# Fitting a nanobody to a helix and strand surface on a Rhodobacterales thioesterase

This site on a Rhodobacterales thioesterase poses a mixed chemical problem. Greasy helical side chains lie beside an aspartate, a strand and a loop, so a binder has to cover nonpolar surface without burying polar groups unpaired.

Target sequence: MRTYVQTWHCDEMGHMNVRHYLGMFDDAAFVLIAMIGHVTDDTYGWADVQHTLRYLQETPRGTAIVVTSELVKLGGKSMTVLHRMTDAATGDVLAEAETVTVYFDLKARKAAPIPDHFREALQAL

Starting nanobody (VHH): QVQLVETGGGLVQPGGSLRLSCTASGFTFSEKPMTWYRQAPGKQRELVAVIAPRSGIENYTDSVRGRFTISRDNTKNMVYLQMNSLKPEDTAVYYCNVGGSSSWGQGTQVTVSS

Co-folded model of the target and the binder:
Amino acid sequence: MRTYVQTWHCDEMGHMNVRHYLGMFDDAAFVLIAMIGHVTDDTYGWADVQHTLRYLQETPRGTAIVVTSELVKLGGKSMTVLHRMTDAATGDVLAEAETVTVYFDLKARKAAPIPDHFREALQAL
Amino acid sequence: QVQLVETGGGLVQPGGSLRLSCTASGFTFSEKPMTWYRQAPGKQRELVAVIAPRSGIENYTDSVRGRFTISRDNTKNMVYLQMNSLKPEDTAVYYCNVGGSSSWGQGTQVTVSS
């Protein structure tokens, strides 16, 4: 996935504000869930329960960035995904987010086993 | 109430191009991911492309990668699908959708045949 750092992303020093790193990683997570075939409805969803973020380099205005997502762990009811933001021109890693996400029964308000078709999609990348 | 209207479908030769448009209303468009799906006769609806709301981060199913481009205009509440190098297997009804919605439009028919 590819995007550009815009002026409204940046602080007064011309570098991307930390709140927008999380926003871009949240966007990458939405994209991943769509790509595995989840169609959102009122019965089941995915709930993030933990984020671990590392900010490795400042990201200037106009930087072209790429966000990649890698499955780190697949549990019975949860997945752990590493999202990595890289500078498209240099390949430098700018930031990372490790996210733990739970498959969630919205009516019962509890974690539910991940259906096999999502497990297969996640393992196939 | 979510409303989605797809336009731009038609009949085209293999190798041709089409641009689909989707007008969306009933939600805060700039805050939601938008998707294109397609459904061929006798098949289940499948994802084609997705675009994130803030960053414009996008992804595609493998069969269309490099040929199709999703884009959005948050000022007009529109999402687009530019389809190039069309193949007969791209023949389907195309639907846009919004993350978190089970509401669907009527779709727009794309037919690729010689």
């Amino acid at each position: 996935m590819r995007t550009y750092v815009q002026t409204w992303h940046c602080d007064e020093m011309g570098h991307m504000n930390v709140r927008h790193y999380l926003g871009m990683f949240d966007d990458a997570a939405f994209v991943l869930i769509a790509m595995i075939g989840h169609v959102t409805d009122d019965t089941y969803g995915w709930a993030d329960v933990q984020h671990t973020l590392r900010y490795l380099q400042e990201t200037p205005r106009g930087t072209a960035i790429v966000v990649t997502s890698e499955l780190v762990k697949l549990g019975g009811k949860s997945m752990t995904v590493l999202h990595r933001m890289t500078d498209a021109a240099t390949g430098d890693v700018l930031a990372e987010a490790e996210t733990v996400t739970v498959y969630f029964d919205l009516k019962a308000r509890k974690a539910a086993p991940i259906p096999d078709h999502f497990r297969e999609a996640l393992q196939a990348l | 109430q979510v409303q989605l209207v797809e336009t731009g479908g038609g009949l085209v030769q293999p190798g041709g191009s089409l641009r689909l448009s989707c007008t969306a209303s009933g939600f805060t468009f700039s805050e939601k991911p938008m998707t294109w799906y397609r459904q061929a006769p006798g098949k289940q609806r499948e994802l084609v492309a997705v675009i994130a709301p803030r960053s414009g981060i996008e992804n595609y199913t493998d069969s269309v990668r490099g040929r199709f481009t999703i884009s959005r205009d948050n000022t007009k509440n529109m999402v687009y699908l530019q389809m190039n190098s069309l193949k007969p297997e791209d023949t389907a009804v195309y639907y846009c959708n919004v993350g978190g919605s089970s509401s669907w439009g009527q779709g727009t028919q794309v037919t690729v045949s010689s």

Numbering runs sequentially along each chain, not by an antibody scheme, and all mutations are in the binder. Every structure and binding outcome here was computed, not measured. Each mutant was built on the best design so far, the current lead, and compared with it.

## The helical face and the neighbouring loop

The first mutation was I57M, in CDR2, where isoleucine lay against target M1, T3, M24 and V67. The variant was predicted to show stronger binding than the starting design, and it became the current lead. Methionine kept target T3, M24 and V67, let go of M1 and reached A28. Its longer, unbranched side chain probably settled more easily between strand and helix.

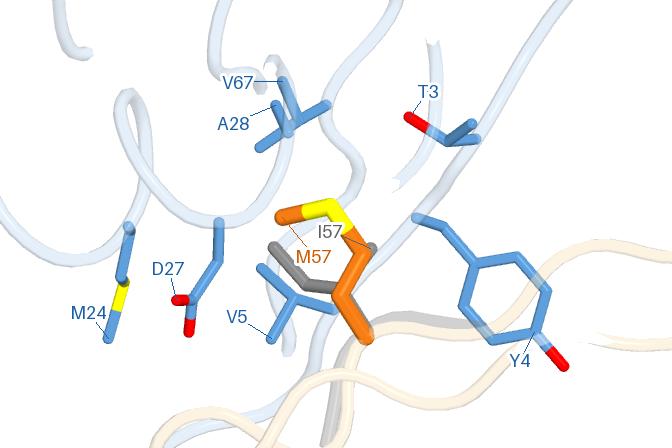
I57M among target T3, M24, A28 and V67, with the old side chain gray, the new one orange and target residues blue. In every panel, a dashed line is a polar contact in that particular model; a bond that most other predictions lack is treated as absent in the text.

S101L changed a CDR3 serine that only grazed target V39 and T40. In the model, it left the binder holding on about as tightly, and it was not kept. Leucine also just skimmed those residues, so the extra hydrocarbon apparently found little to bury against.

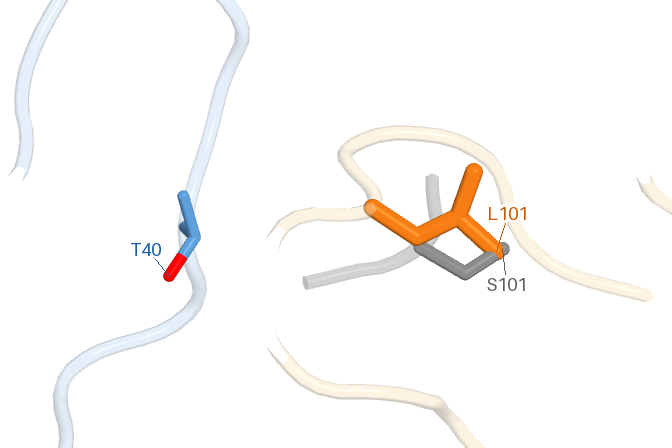
S101L beside target T40.

## CDR1, CDR2 and the target's first strand

P33F/E58Y replaced a CDR1 proline and a CDR2 glutamate, neither in steady contact with the target in the current lead. The variant was predicted to bind more strongly, and both mutations were carried forward.

Binder F33 rested on target D27 and F30, while binder Y58 lay against target Y4 and paired with it backbone to backbone. Binder N59 gained a hydrogen bond to target T3, though binder V50 lost target A34 and M35, and binder S55 lost its backbone bond to target D27. Aromatic cover and strand pairing could each have helped, and this mutant did not separate them.

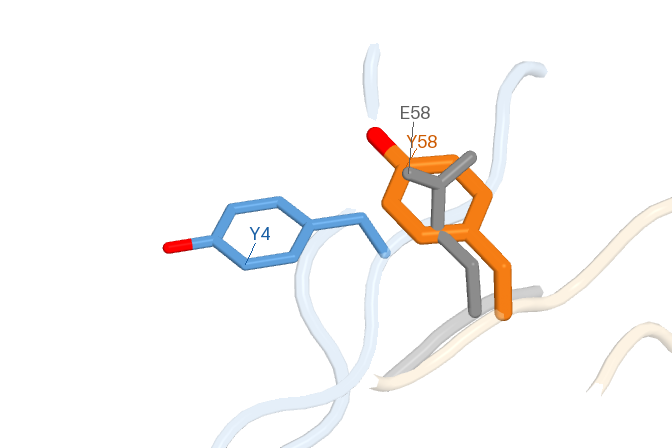
E58Y beside target Y4.

Y58G/G99M removed that tyrosine from target Y4 and enlarged a CDR3 glycine that brushed target F30 and T40. The variant was expected to show far weaker binding than the current lead, and it was dropped. The binder shifted: its G58 only skimmed target M1 and R2, while its M99 met target F30 and A34. Lost strand pairing, added bulk in CDR3, or both could have been responsible.

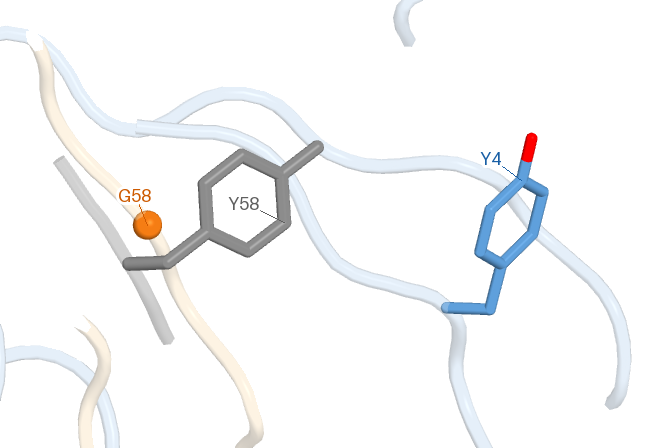
Y58G beside target Y4.

N59G stripped a CDR2 asparagine that hydrogen-bonded to target T3 and the R2 backbone and leaned on target V31 and M35. The prediction left the binder holding on far less tightly, so asparagine stayed. Glycine hardly reached target V31 and M35, and the pose moved, taking binder M57 off target V5 and V31. Having a side chain here probably both filled space and restrained the backbone next to the strand.

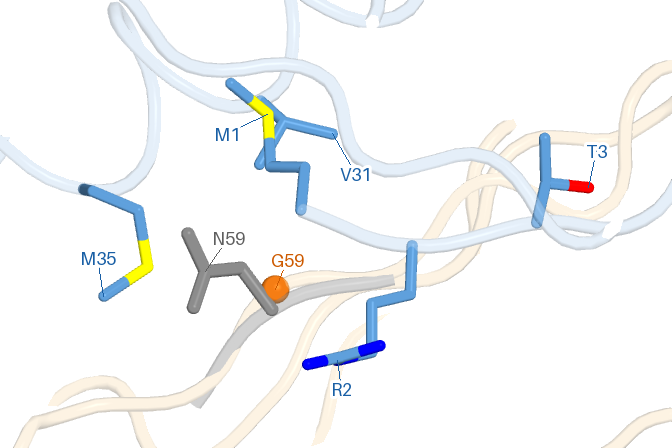
N59G with target M1, R2, T3, V31 and M35.

## The CDR2 turn and target D27

R54K exchanged a CDR2 arginine that had no lasting target contact. The variant was predicted to bind about as strongly, and the current lead stood. Lysine made no steady contact either, and the bond from binder N59 to target T3 disappeared without evident cost. One flexible cation seemed as suitable as another.

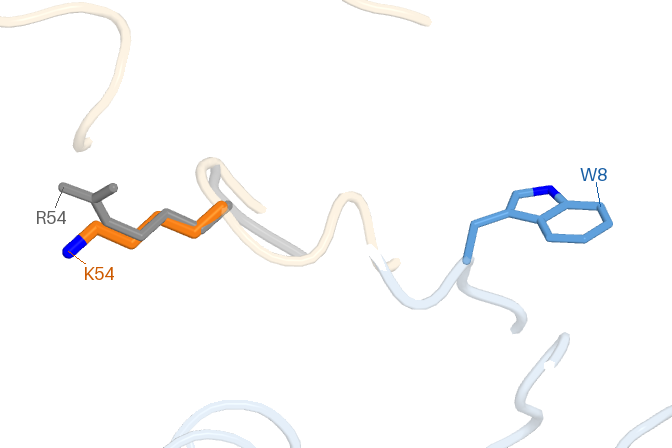
R54K near target W8.

S55L/G56T altered a serine that hydrogen-bonded to target D27 and a glycine that grazed target Y4. The variant was computed to show far weaker binding than the current lead and was discarded. Binder T56 formed a backbone-to-backbone bond with target Q6, but binder L55 merely brushed Q6 and could offer the aspartate no hydroxyl. That loss may have mattered, as may putting a branched residue in place of a flexible glycine.

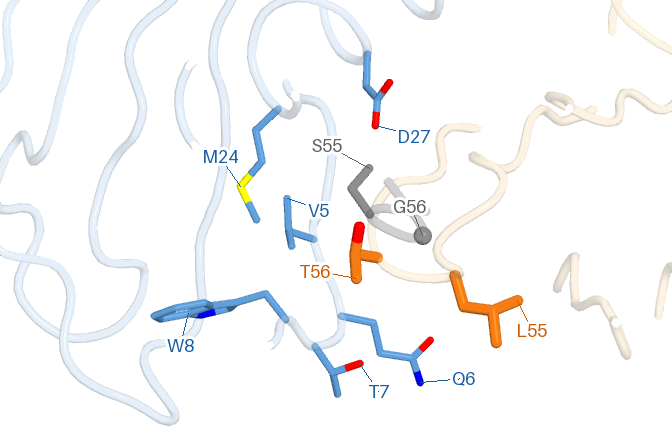
S55L/G56T with target Q6, W8, M24 and D27.

## CDR3 beside target T40

G100A/S101D changed neighbouring residues that each made only glancing contact with target T40. As modelled, it left the binder attached about as tightly, and neither mutation was kept. Binder A100 still only grazed target T40, and binder D101 had no steady contact. Neither the methyl nor the carboxylate appeared to find a partner.

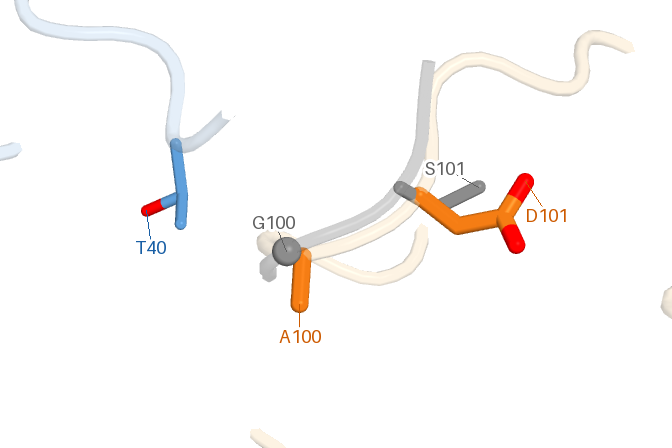
G100A/S101D beside target T40.

## The groove and the residues around target D27

M57W replaced the methionine nestled among target T3, V5, M24, D27, A28 and V31. The variant was predicted to bind far less strongly and was rejected. The model could not place this binder with confidence, so no new contacts could be trusted. A rigid indole was plausibly too bulky for the groove.

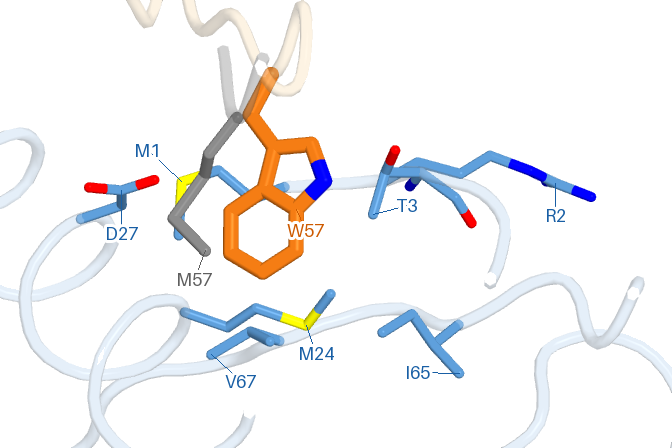
M57W with target M1, T3, M24, D27 and V67.

R54F put an aromatic ring in place of the arginine that lacked a steady partner. The variant was expected to show weaker binding than the current lead, so arginine remained. Phenylalanine did reach target W8, H20, G23, M24 and D27. However, binder Y58 lost its backbone pairing with target Y4, and binder M57 slipped off target V5 and V31. Engaging the new patch may have pulled CDR2 out of a more useful arrangement.

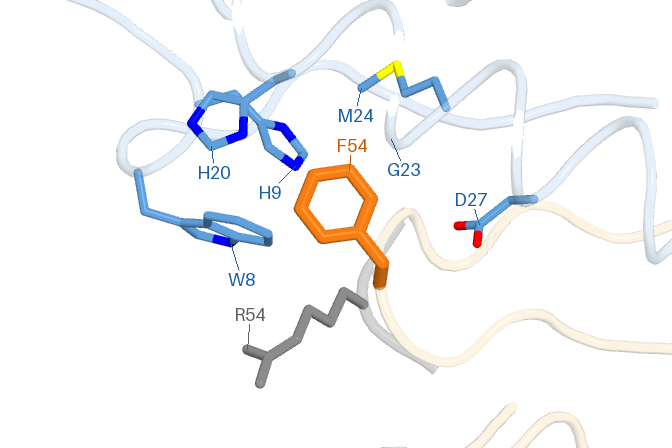
R54F with target W8, H20, G23, M24 and D27.

S55E changed only the serine that hydrogen-bonded to target D27. In the prediction, it left the binder holding on less tightly, and it was not adopted. Glutamate lay against target W8 and made no bond to D27. Like leucine, it lacked a small donor group for the aspartate, and it also brought a like charge nearby.

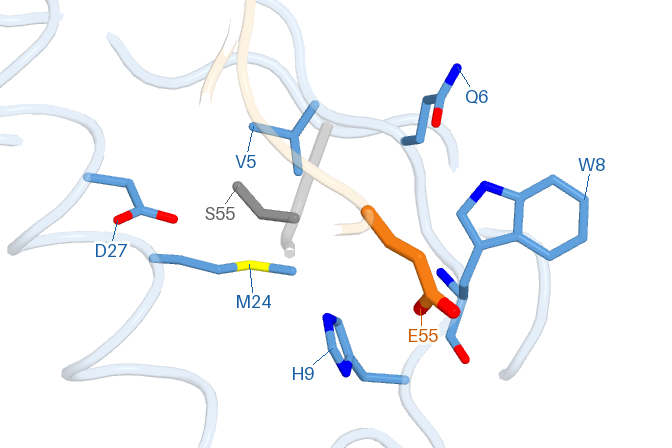
S55E with target W8, M24 and D27.

F33Y added a hydroxyl to the CDR1 ring resting on target D27 and F30. The variant was predicted to bind about as strongly, and phenylalanine stayed. Tyrosine kept both contacts and hydrogen-bonded to target D27. The new bond may only have repaid the cost of taking those polar groups out of water.

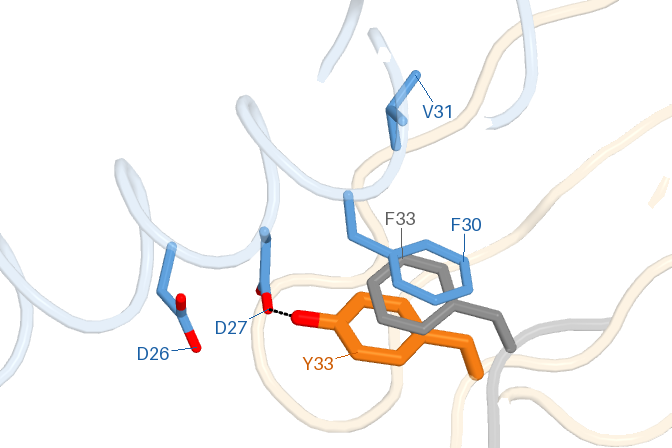
F33Y with target D26, D27, F30 and V31.

M57I restored the original isoleucine where methionine touched target T3, V5, M24, D27, A28 and V31. The variant was computed to show weaker binding than the current lead and was dropped. Isoleucine missed target A28 and V31, and binder N59 lost its bond to target T3. Together with the tryptophan result, this suggested a groove suited to a long but slender side chain.

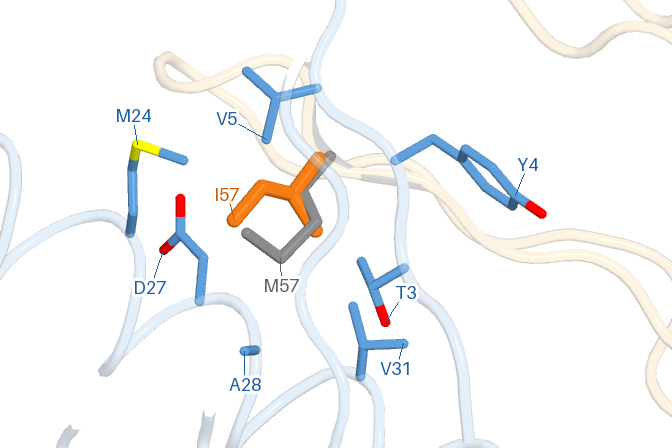
M57I with target T3, V5, M24, D27, A28 and V31.

## The loop from target H38 to T40

G100T gave a side chain to the CDR3 glycine that skimmed target T40. The model had it leaving the binder more tightly bound, and this mutant became the current lead.

Threonine sat against target A34 and hydrogen-bonded to the backbone of target H38 and T40. It also paired backbone to backbone with T40 and bonded to its side chain. Binder L47 picked up target A34, while binder Y37 lost target V39. A hydroxyl and a methyl together probably suited this junction of polar loop and nonpolar helix, offering side-chain hydrogen bonding that alanine could not.

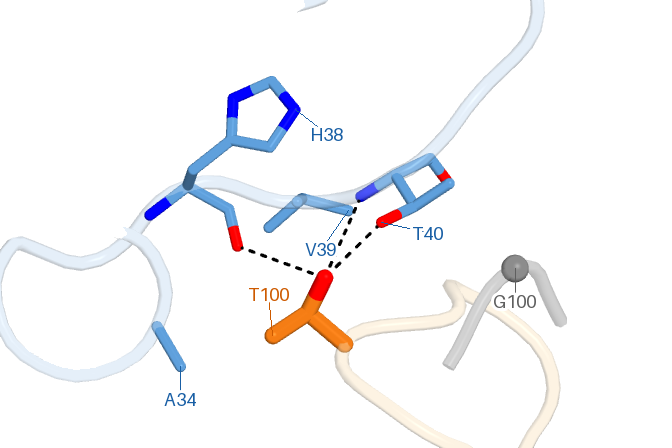
G100T with target A34, H38, V39 and T40, the old binder laid onto the new pose.

G99M, this time alone, replaced the adjacent glycine, which brushed target F30. The variant was predicted to bind less strongly and was not kept. Methionine took up contact with target A34 and backbone pairing with T40, while binder T100 lost both, along with its bond to the target H38 backbone. The larger residue seemed to displace its better-suited neighbour.

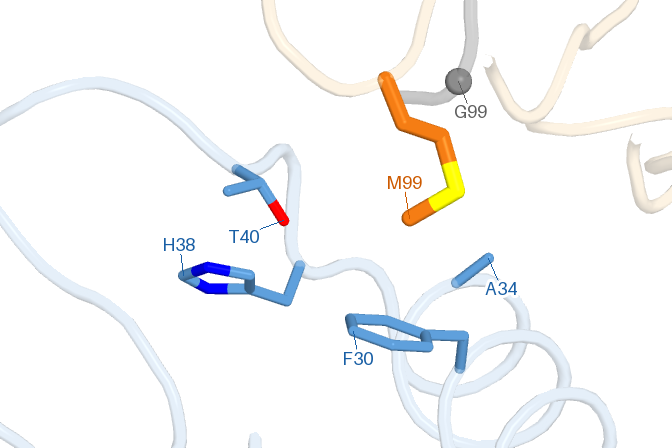
G99M with target F30, A34, H38 and T40.

## Between target M1 and V31

N59D put a charge on the asparagine, which in the current lead lay against target M1 and V31. The variant was expected to show binding on par with the current lead, which stayed unchanged. Aspartate kept those contacts and added target M35. Its similar shape apparently served, with no evident need for the amide.

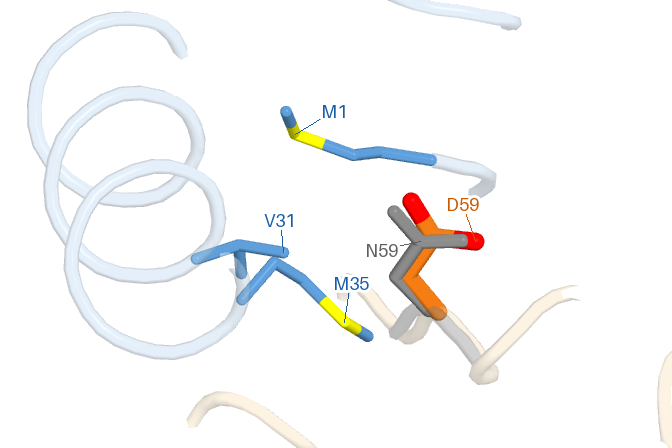
N59D with target M1, V31 and M35.

N59S shortened the same asparagine beside target M1 and V31. As modelled, it left the binder holding on about as tightly, and it was not adopted. Serine traded those contacts for a hydrogen bond to the target R2 backbone. Several small polar residues thus seemed acceptable here, whereas glycine, tried on an earlier lead, had not been.

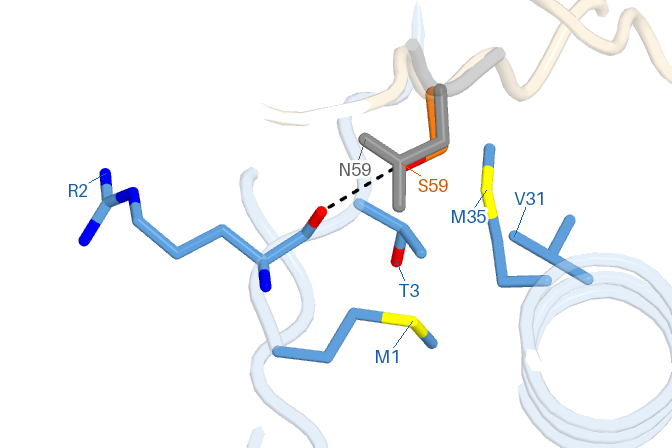
N59S with target M1, R2, T3, V31 and M35.

## The whole interface

The best design carried P33F/I57M/E58Y/G100T. It was predicted to bind far more strongly than the starting nanobody, with a confidently modelled interface.

Final sequence: QVQLVETGGGLVQPGGSLRLSCTASGFTFSEKFMTWYRQAPGKQRELVAVIAPRSGMYNYTDSVRGRFTISRDNTKNMVYLQMNSLKPEDTAVYYCNVGTSSSWGQGTQVTVSS

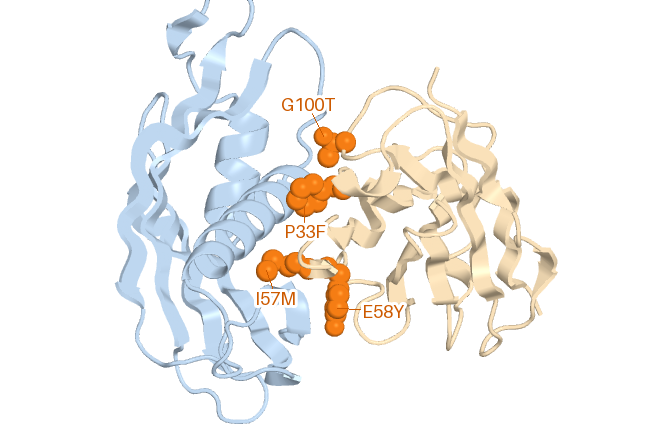
The whole final complex, with the target pale blue, the binder pale orange and side chains that differ from the start as orange spheres.

Against this target, the predictions favor a slender, flexible hydrophobe at binder position 57, with methionine fitting among target M1, T3, M24, D27 and A28. They favor serine at 55 to hydrogen-bond with target D27, and threonine at 100 to link target A34 with the H38 to T40 loop. Binder L47 and V50, never mutated, covered the nonpolar helix at target V31, A34 and M35.

The favored design also has an aromatic ring at binder 33, either phenylalanine or tyrosine, over target D27 and F30. Its Y58 pairs with the target's first strand, at R2 in the final model and at Y4 earlier. The separate contributions of positions 33 and 58 remain unresolved. Binder position 59 accepts a small polar side chain, 54 takes arginine or lysine, and 101 appears permissive.

The predictions argue against tryptophan or isoleucine at binder 57, glycine at 59, glutamate at 55, phenylalanine at 54 and methionine at 99, as well as the S55L/G56T and Y58G/G99M pairs. Above all, they favor side chains that add contact while leaving the strand pairing and the neighbouring hydrogen bonds in place.